Mutating an antibody Fv against a bacterial HTH cro/C1-type domain-containing protein

The target is a bacterial HTH cro/C1-type domain-containing protein, possibly just one domain of it.

Target sequence: MSFELVVKNGKTFALVPVTEYEDALAEMELHDDLRTFAAAKARLDAGEDEAIPLSIVTRRLSGENPVKIWREYRQITQEQLAQTSGVSRGMIGGIEAGHKQAGVATLKKLATALKCDFGNLA

Starting Fv, numbered sequentially along each chain: VH: EVQLQQSGPELVQPGASVKISCKTSGYDFTEYSMHWVKQSHGKSLEWIGGIDPDDGSTSYKQSFKDKATLTVDKSSSTAYMELNSLTSEDSAVYYCATALFAYWGQGTLVTVSA VL: DILLTQSPAILSVSPGERVSFSCRASQSVNYYLHWFQQRINGSPRLLIEYATTLASGIPSRFSGSGSGTDFTLTINSVESEDIADYYCQQINSKTLTFGSGTKLEIK

Folding the sequences together gives this model.
């Protein structure tokens, strides 16, 4: 494959078909995703992190409350989550049902108690 | 600023009861569970129990189940602990704590004298 | 109830030294282990939550490590204001428990 070259403002450019440019960008994004995946896998293999199951992703995309998703994934009750997070059971219930909003401090306590990253609950 | 202000020291007779208050400010009273802790002079900390301020549900260490009663008053953002049938072994400093022990009251000294 | 055994009962060190406090649980508490400081005539102060997370406003010379049954609190360079009793606490079980404490003295 050869490309036509053009000079503009003292710089040399190659003319590339738009589809080949878009494919190259998609491959660059895939490589970034692979690097991110490799880093996450390394942390998982070392016991520092946990793989996120497709079921969590699917439920999150369907709009379910992330605190509820992770709590049910960990197979614990709202009462058990209240114990290890210090957040009251009433507050947890309100957050999961969408009647209350959690602040950053509360979400951090919940994330740590659920053994997940803060971003998984935001 | 989160604050837990406990009621003042108590000097009481054996067999009496005492009710300690813990008035809170600076946060939503229903957001975190409230816990109570005993510390006898020169000794370690001992968990008594906890209360959910929203519905009043409680849990107790087994040894305190018949000794302590935890309650809340949501309208005044105040938690209470009542200790009954006091003996000299109940002489201690008692603390309230919330947000998983991130915030503590100043302590209430209870002295049970012969 | 989960028994927390702290050792030694007393640590005596010089200013600037590194000191470590041991807490051992009678059964696994995962990472649900917290550390507290209590100065004379003071209320307990949260230092470390969930075994390793530095609590808000706590100096970086404090750190925590461990999981399961064996836990360590470390002060990497002791200062005179660190004279206090230090307690571990587990929140894994329904009944919360505290360790017996370790007293830190400065020579």

Every structure and every effect on binding described here is predicted by computation, not measured.

The first mutant combines H:D55N and L:Y50F (H: and L: mark the antibody's heavy and light chains, and unprefixed residues are the target's). H:Asp55 forms a salt bridge with Arg89, while L:Tyr50 hydrogen-bonds to the Thr84 backbone and rests against Thr112. The calculation strongly disfavors the pair and finds no reliable complex. One mutation removes a charge and the other a hydroxyl, and either could be responsible.

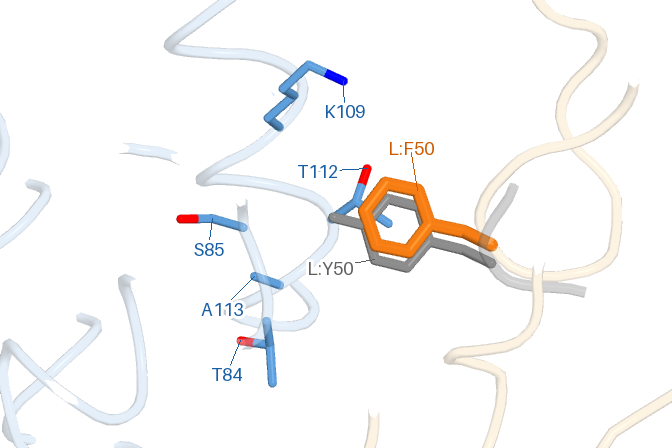
L:Y50F beside Thr84, Thr112 and Ala113, with the old side chain gray, the new one orange and target residues blue. Dashes in these pictures mark polar contacts in a single prediction; the text goes by what most predictions agree on, which may be fewer bonds.

Back on the starting design come H:E31M and L:I91E. H:Glu31, in CDR-H1, pairs backbone to backbone with Ser88, touches Met91 and hydrogen-bonds to Thr106. L:Ile91, in CDR-L3, lies against Thr84 and bonds through its backbone to Gln83. The result is a large predicted loss, with no dependable binding geometry. Putting a carboxylate where a hydrophobic side chain packed may be costly, though the methionine could contribute too.

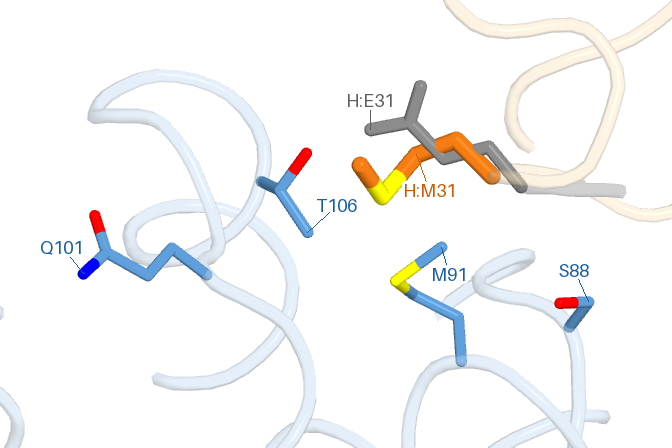
H:E31M with Ser88, Met91 and Thr106.

H:S33Y and L:E49Q alter a serine that shares a backbone hydrogen bond with Gly86 and a framework glutamate that pairs with Lys109. This mutant ranks far below the start and cannot be placed confidently on the target. Tyrosine may be too bulky where the backbones approach so closely, and glutamine gives up the charge facing the lysine.

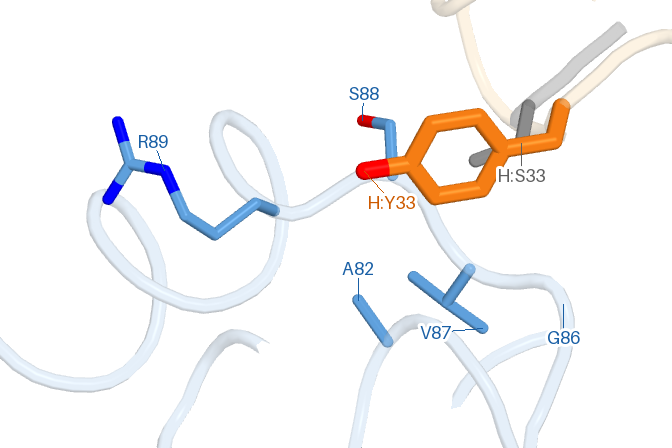
H:S33Y near the target stretch from Gly86 to Arg89.

L:I91F on its own replaces the isoleucine that contacts Gln83 and Thr84. The modelled interaction gets stronger, and this becomes the best design so far. L:Phe91 keeps both contacts, and neighboring L:Asn92 gains a hydrogen bond from its backbone to Gln83. The ring probably fills the space beside Thr84 better, settling CDR-L3 against this target helix.

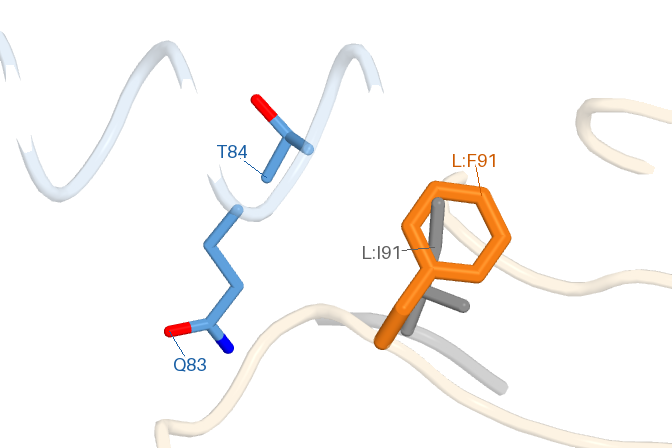
L:I91F next to Gln83 and Thr84.

On that background, H:E31I, H:Y32Q and H:D54N are made together. H:Glu31 bonds to Ser88 and Thr106, and H:Tyr32 lies against Val87 and Lys109 while hydrogen-bonding to Thr106. H:Asp54, in CDR-H2, touches Gly90 and forms a salt bridge with Lys100. The predicted loss is large, and no trustworthy arrangement emerges. Losing the aromatic ring or the charge opposite Lys100 would each be a plausible cause.

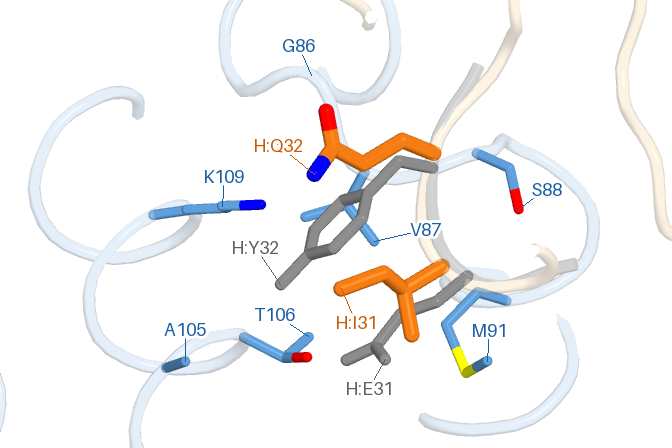
H:E31I and H:Y32Q among Val87, Ser88, Met91, Thr106 and Lys109.

H:Y32H, L:Y31S and L:Y32H exchange three tyrosines. H:Tyr32 contacts Val87, Thr106 and Lys109. In CDR-L1, L:Tyr31 bonds to the Thr112 backbone and leans on Lys115, while L:Tyr32 touches Thr84 and bonds to the Ala113 backbone. The mutant ranks much lower than the best design so far.

H:His32 still touches Lys109 and finds the Gly86 backbone, but leaves Val87 and Thr106. L:Ser31 makes no lasting contact, and L:His32 retains only Thr84. The bonds from H:Ser33 to Gly86 and L:Asn92 to Gln83 also disappear, suggesting that the smaller side chains collectively loosen the interface.

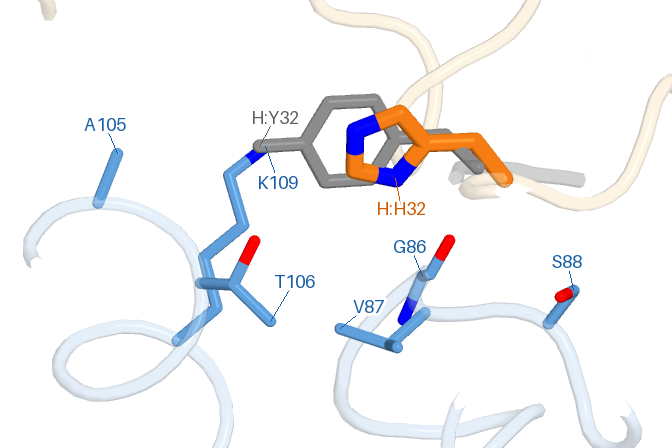
H:Y32H with Gly86, Val87, Thr106 and Lys109.

Next are H:D52G and L:F91W. H:Asp52 hydrogen-bonds to the backbone of Arg89 and Gly90, and L:Phe91 sits against Thr84 with its backbone bonded to Gln83. The calculation comes out heavily against them and yields no convincing complex. Glycine has no side chain to make the aspartate's bonds, and tryptophan may be too large, but the two effects cannot be separated.

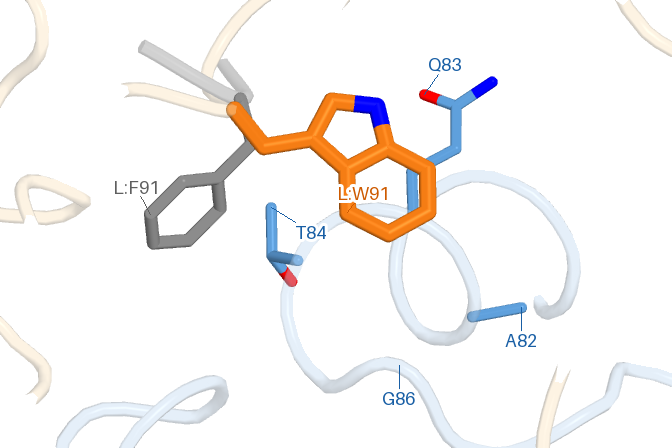
L:F91W beside Gln83, Thr84 and Gly86.

H:Y32E changes only the tyrosine that spans Val87, Thr106 and Lys109. The modelled interaction becomes much weaker. H:Glu32 does form a salt bridge with Lys109, and H:Ala99 now touches Gly86. However, the Val87 and Thr106 contacts are gone, along with the bonds from H:Ser33 to Gly86 and L:Asn92 to Gln83. The ring apparently provides packing that supports the surrounding interface, and a charge pair does not replace that.

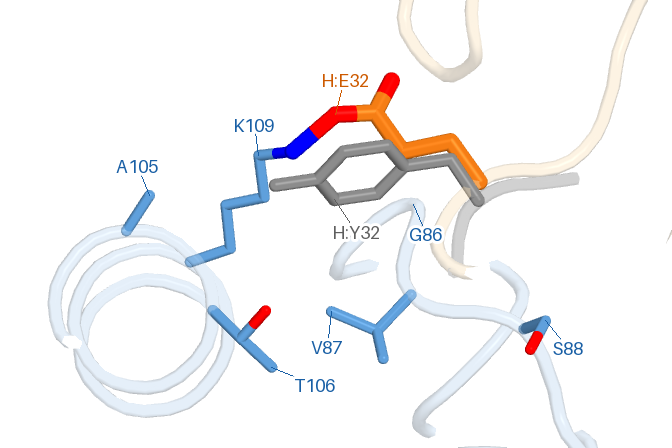
H:Y32E with Val87, Thr106 and Lys109.

H:D55Q, H:A102E and L:Y32H make up the next mutant. In the best design so far, H:Asp55 only grazes Arg89, H:Ala102 in CDR-H3 has no stable target contact, and L:Tyr32 contacts Thr84 and the Ala113 backbone. This one ranks higher, and all three mutations are carried forward.

H:Gln55 settles against Gly90, H:Glu102 forms a salt bridge with Lys109, and H:Glu31 picks up contact with Met91. L:His32 keeps Thr84 but not the Ala113 bond, and L:Tyr31 loses its bond to Thr112. Reaching Lys109 from an unused position, with H:Tyr32 left intact, may explain the gain, though no mutation is isolated. Evidently L:Y32H can be accommodated, despite its part in the earlier triple tyrosine swap.

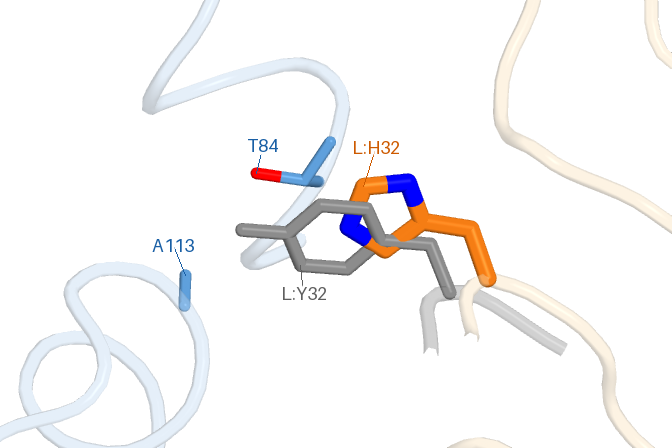
L:Y32H near Thr84 and Ala113.

H:Y32D is then paired with L:S93N. H:Tyr32 still contacts Val87, Thr106 and Lys109, and L:Ser93 bonds to Gln83 through its backbone. The prediction is a steep loss, leaving no well-defined complex. As with glutamate, removing the ring is the likely problem, although the asparagine's share is unknown.

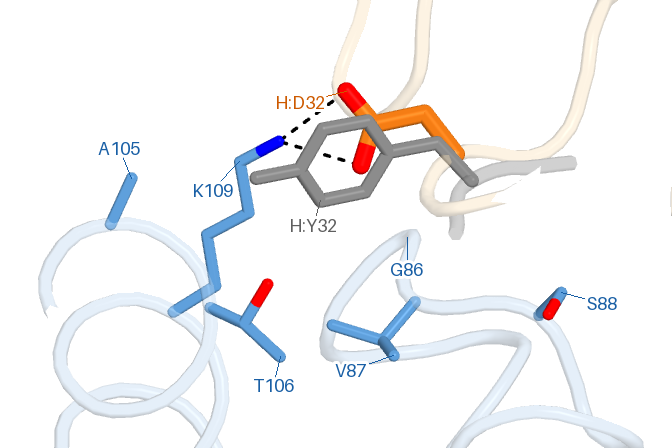
H:Y32D with Val87, Thr106 and Lys109.

H:D52E, H:D54G and L:S93T change the aspartate bonded to the Gly90 backbone, the aspartate contacting Gly90 and Lys100, and the serine whose backbone bonds to Gln83. Together they are strongly disfavored by the calculation, which cannot settle on a binding mode. Glutamate keeps the charge but may overreach the backbone, while glycine cannot pair with Lys100.

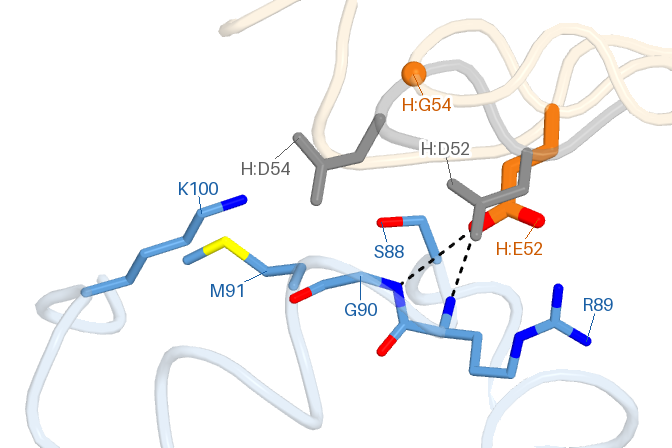
H:D52E and H:D54G near Arg89, Gly90 and Lys100.

H:D52T alone replaces the side chain that hydrogen-bonds to the Gly90 backbone. It ranks far lower, again without a credible complex, so changing this one residue is enough to upset the prediction. Gly90 lies near the start of a helix, where exposed backbone NH groups suit a short carboxylate. Aspartate probably offers a combination of reach and charge that threonine, glycine and glutamate lack.

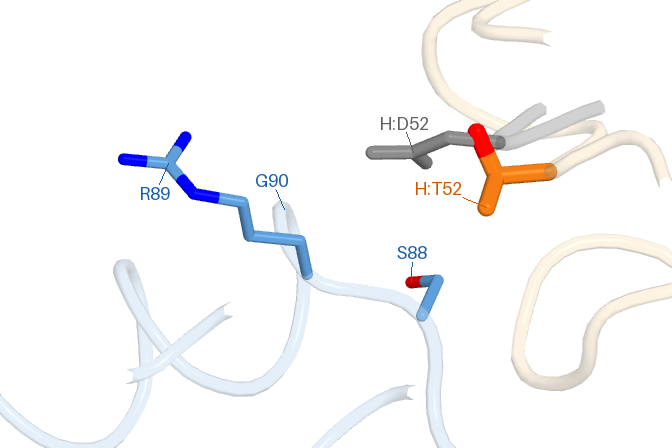
H:D52T beside Ser88, Arg89 and Gly90.

H:E31V and H:S33T flank the CDR-H1 tyrosine. H:Glu31 touches Met91 and hydrogen-bonds to Thr106, and the two old residues pair backbone to backbone with Ser88 and Gly86, respectively. The calculation favors this mutant, making it the best design so far.

Both backbone bonds survive, and H:Val31 packs against Met91 and Thr106. Neither it nor H:Tyr32 now hydrogen-bonds to Thr106. Compact, branched side chains may steady the loop while valine supplies nonpolar contact, but the credit is shared. The earlier methionine and isoleucine at position 31 came with other mutations, so they do not show that only valine fits.

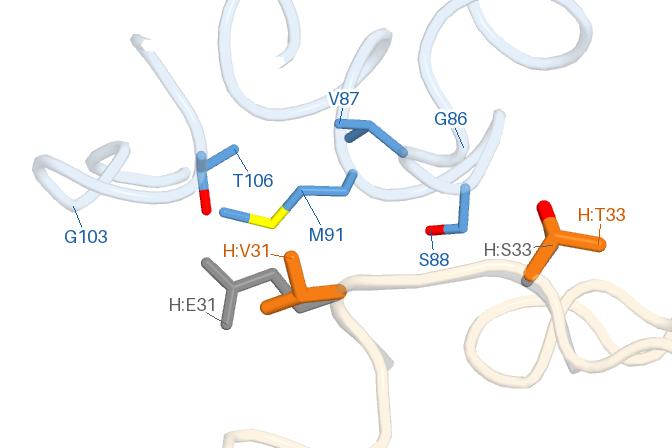
H:E31V and H:S33T with Gly86, Ser88, Met91 and Thr106.

With those kept, H:Y32F and L:S93K modify the tyrosine lying against Val87 and Lys109 and the serine whose backbone bonds to Gln83. The ranking is essentially unchanged, and neither mutation is retained. H:Phe32 and L:Lys93 reproduce the old contacts. This suggests that the ring matters more than the hydroxyl at heavy position 32, and that a contact made through the backbone leaves some freedom at light position 93.

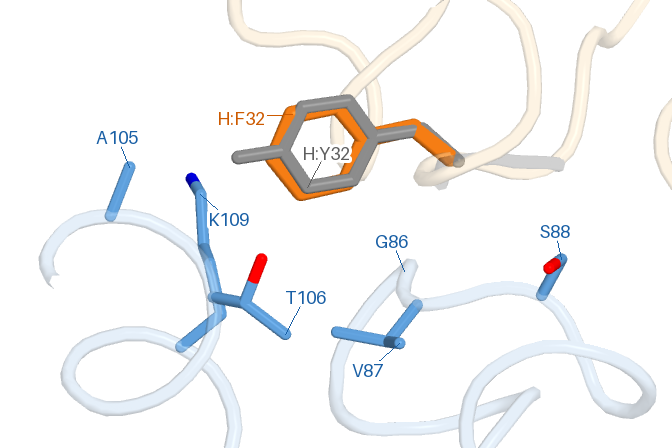
H:Y32F with Val87 and Lys109.

H:D54R reverses the charge of the aspartate that touches Gly90 and pairs with Lys100. A large predicted loss follows, with no reliable placement of the antibody. Arginine would bring bulk and positive charge close to Lys100 and Arg89. The asparagine and glycine tried here also lack the negative charge, which is consistent with a need for that salt bridge.

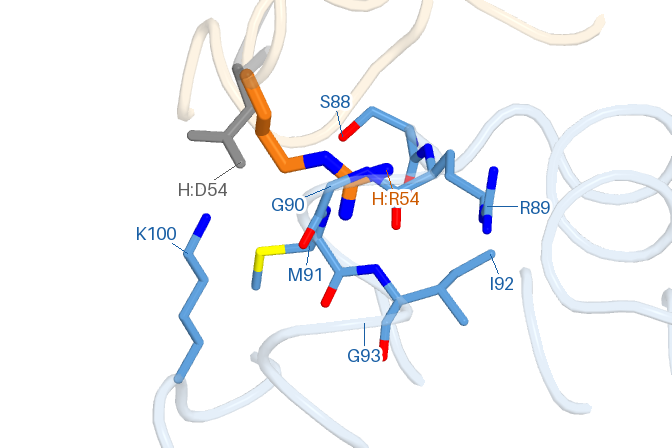
H:D54R laid onto the earlier design's pose, near Arg89, Gly90 and Lys100.

L:N92Q lengthens the residue whose backbone hydrogen-bonds to Gln83. The modelled interaction stays about as strong, and the asparagine remains. L:Gln92 only brushes Gln83, so that particular bond seems to add little in this background.

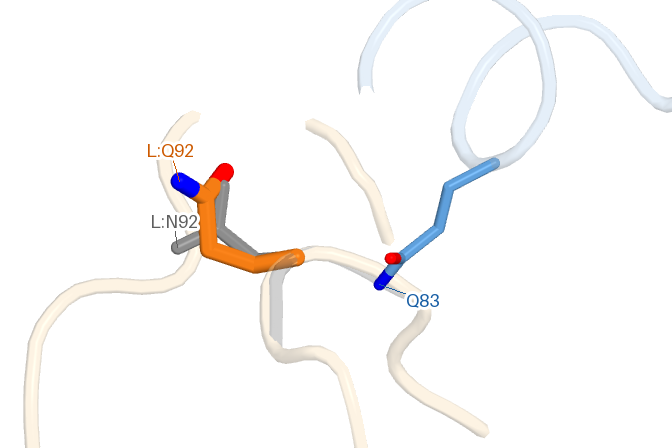
L:N92Q next to Gln83.

H:T30R, H:D52Q and L:F91L replace a threonine whose backbone bonds to Ser88, the aspartate bonded to Gly90, and the phenylalanine contacting Gln83 and Thr84. The mutant falls far down the ranking and gives no dependable structure of the complex. Losing H:Asp52 could be sufficient, as it was with threonine, so little can be concluded about the other two mutations.

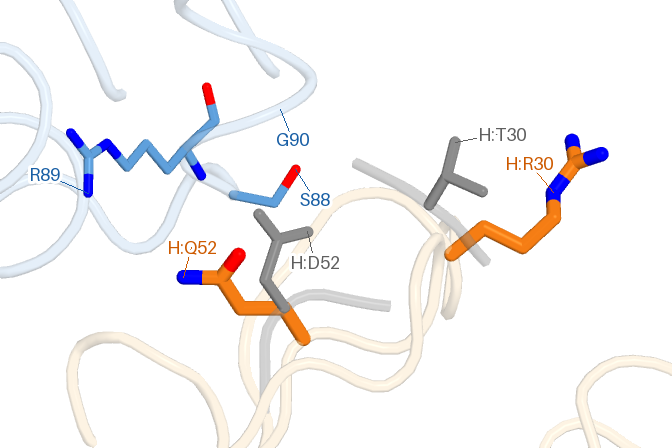
H:D52Q and H:T30R near Ser88, Arg89 and Gly90.

The best design overall carries H:E31V, H:S33T, H:D55Q, H:A102E, L:Y32H and L:I91F. It ranks far above the start, and its interface is predicted with confidence.

Final sequence: VH: EVQLQQSGPELVQPGASVKISCKTSGYDFTVYTMHWVKQSHGKSLEWIGGIDPDQGSTSYKQSFKDKATLTVDKSSSTAYMELNSLTSEDSAVYYCATALFEYWGQGTLVTVSA VL: DILLTQSPAILSVSPGERVSFSCRASQSVNYHLHWFQQRINGSPRLLIEYATTLASGIPSRFSGSGSGTDFTLTINSVESEDIADYYCQQFNSKTLTFGSGTKLEIK

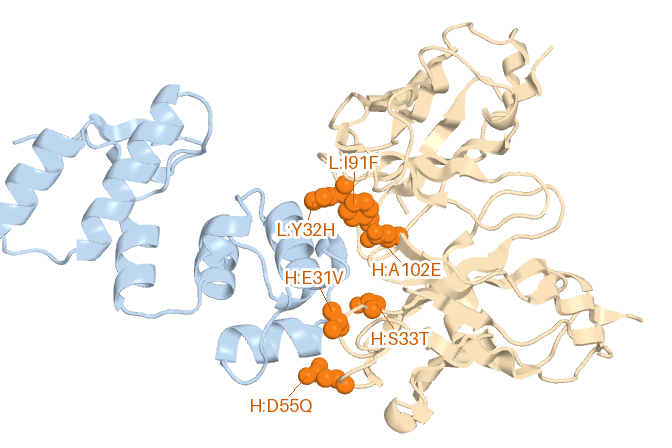
The whole final complex, with the target pale blue, the binder pale orange and side chains that differ from the start as orange spheres.

The predictions favor a binder that follows the target's Gly86 to Ser88 loop with backbone hydrogen bonds from heavy positions 30, 31 and 33. Compact side chains such as H:Val31 and H:Thr33 suit this stretch, with a tyrosine or phenylalanine between them to cover Val87 and Lys109. CDR-H2 does best with H:Asp52 at the Gly90 backbone and H:Asp54 facing Lys100. H:Gln55 against Gly90 and H:Glu102 opposite Lys109 are favored as part of a group.

On the light chain, the calculation prefers phenylalanine to isoleucine at position 91, against Thr84, with the CDR-L3 backbone bonded to Gln83. Positions 92 and 93 appear more forgiving. L:Tyr31 and L:Tyr50 remain in contact, but neither was changed alone. The clearest things to avoid are replacing H:Asp52, putting a positive charge at heavy position 54, and trading the ring at heavy position 32 for a polar or acidic side chain, even one that gains a salt bridge.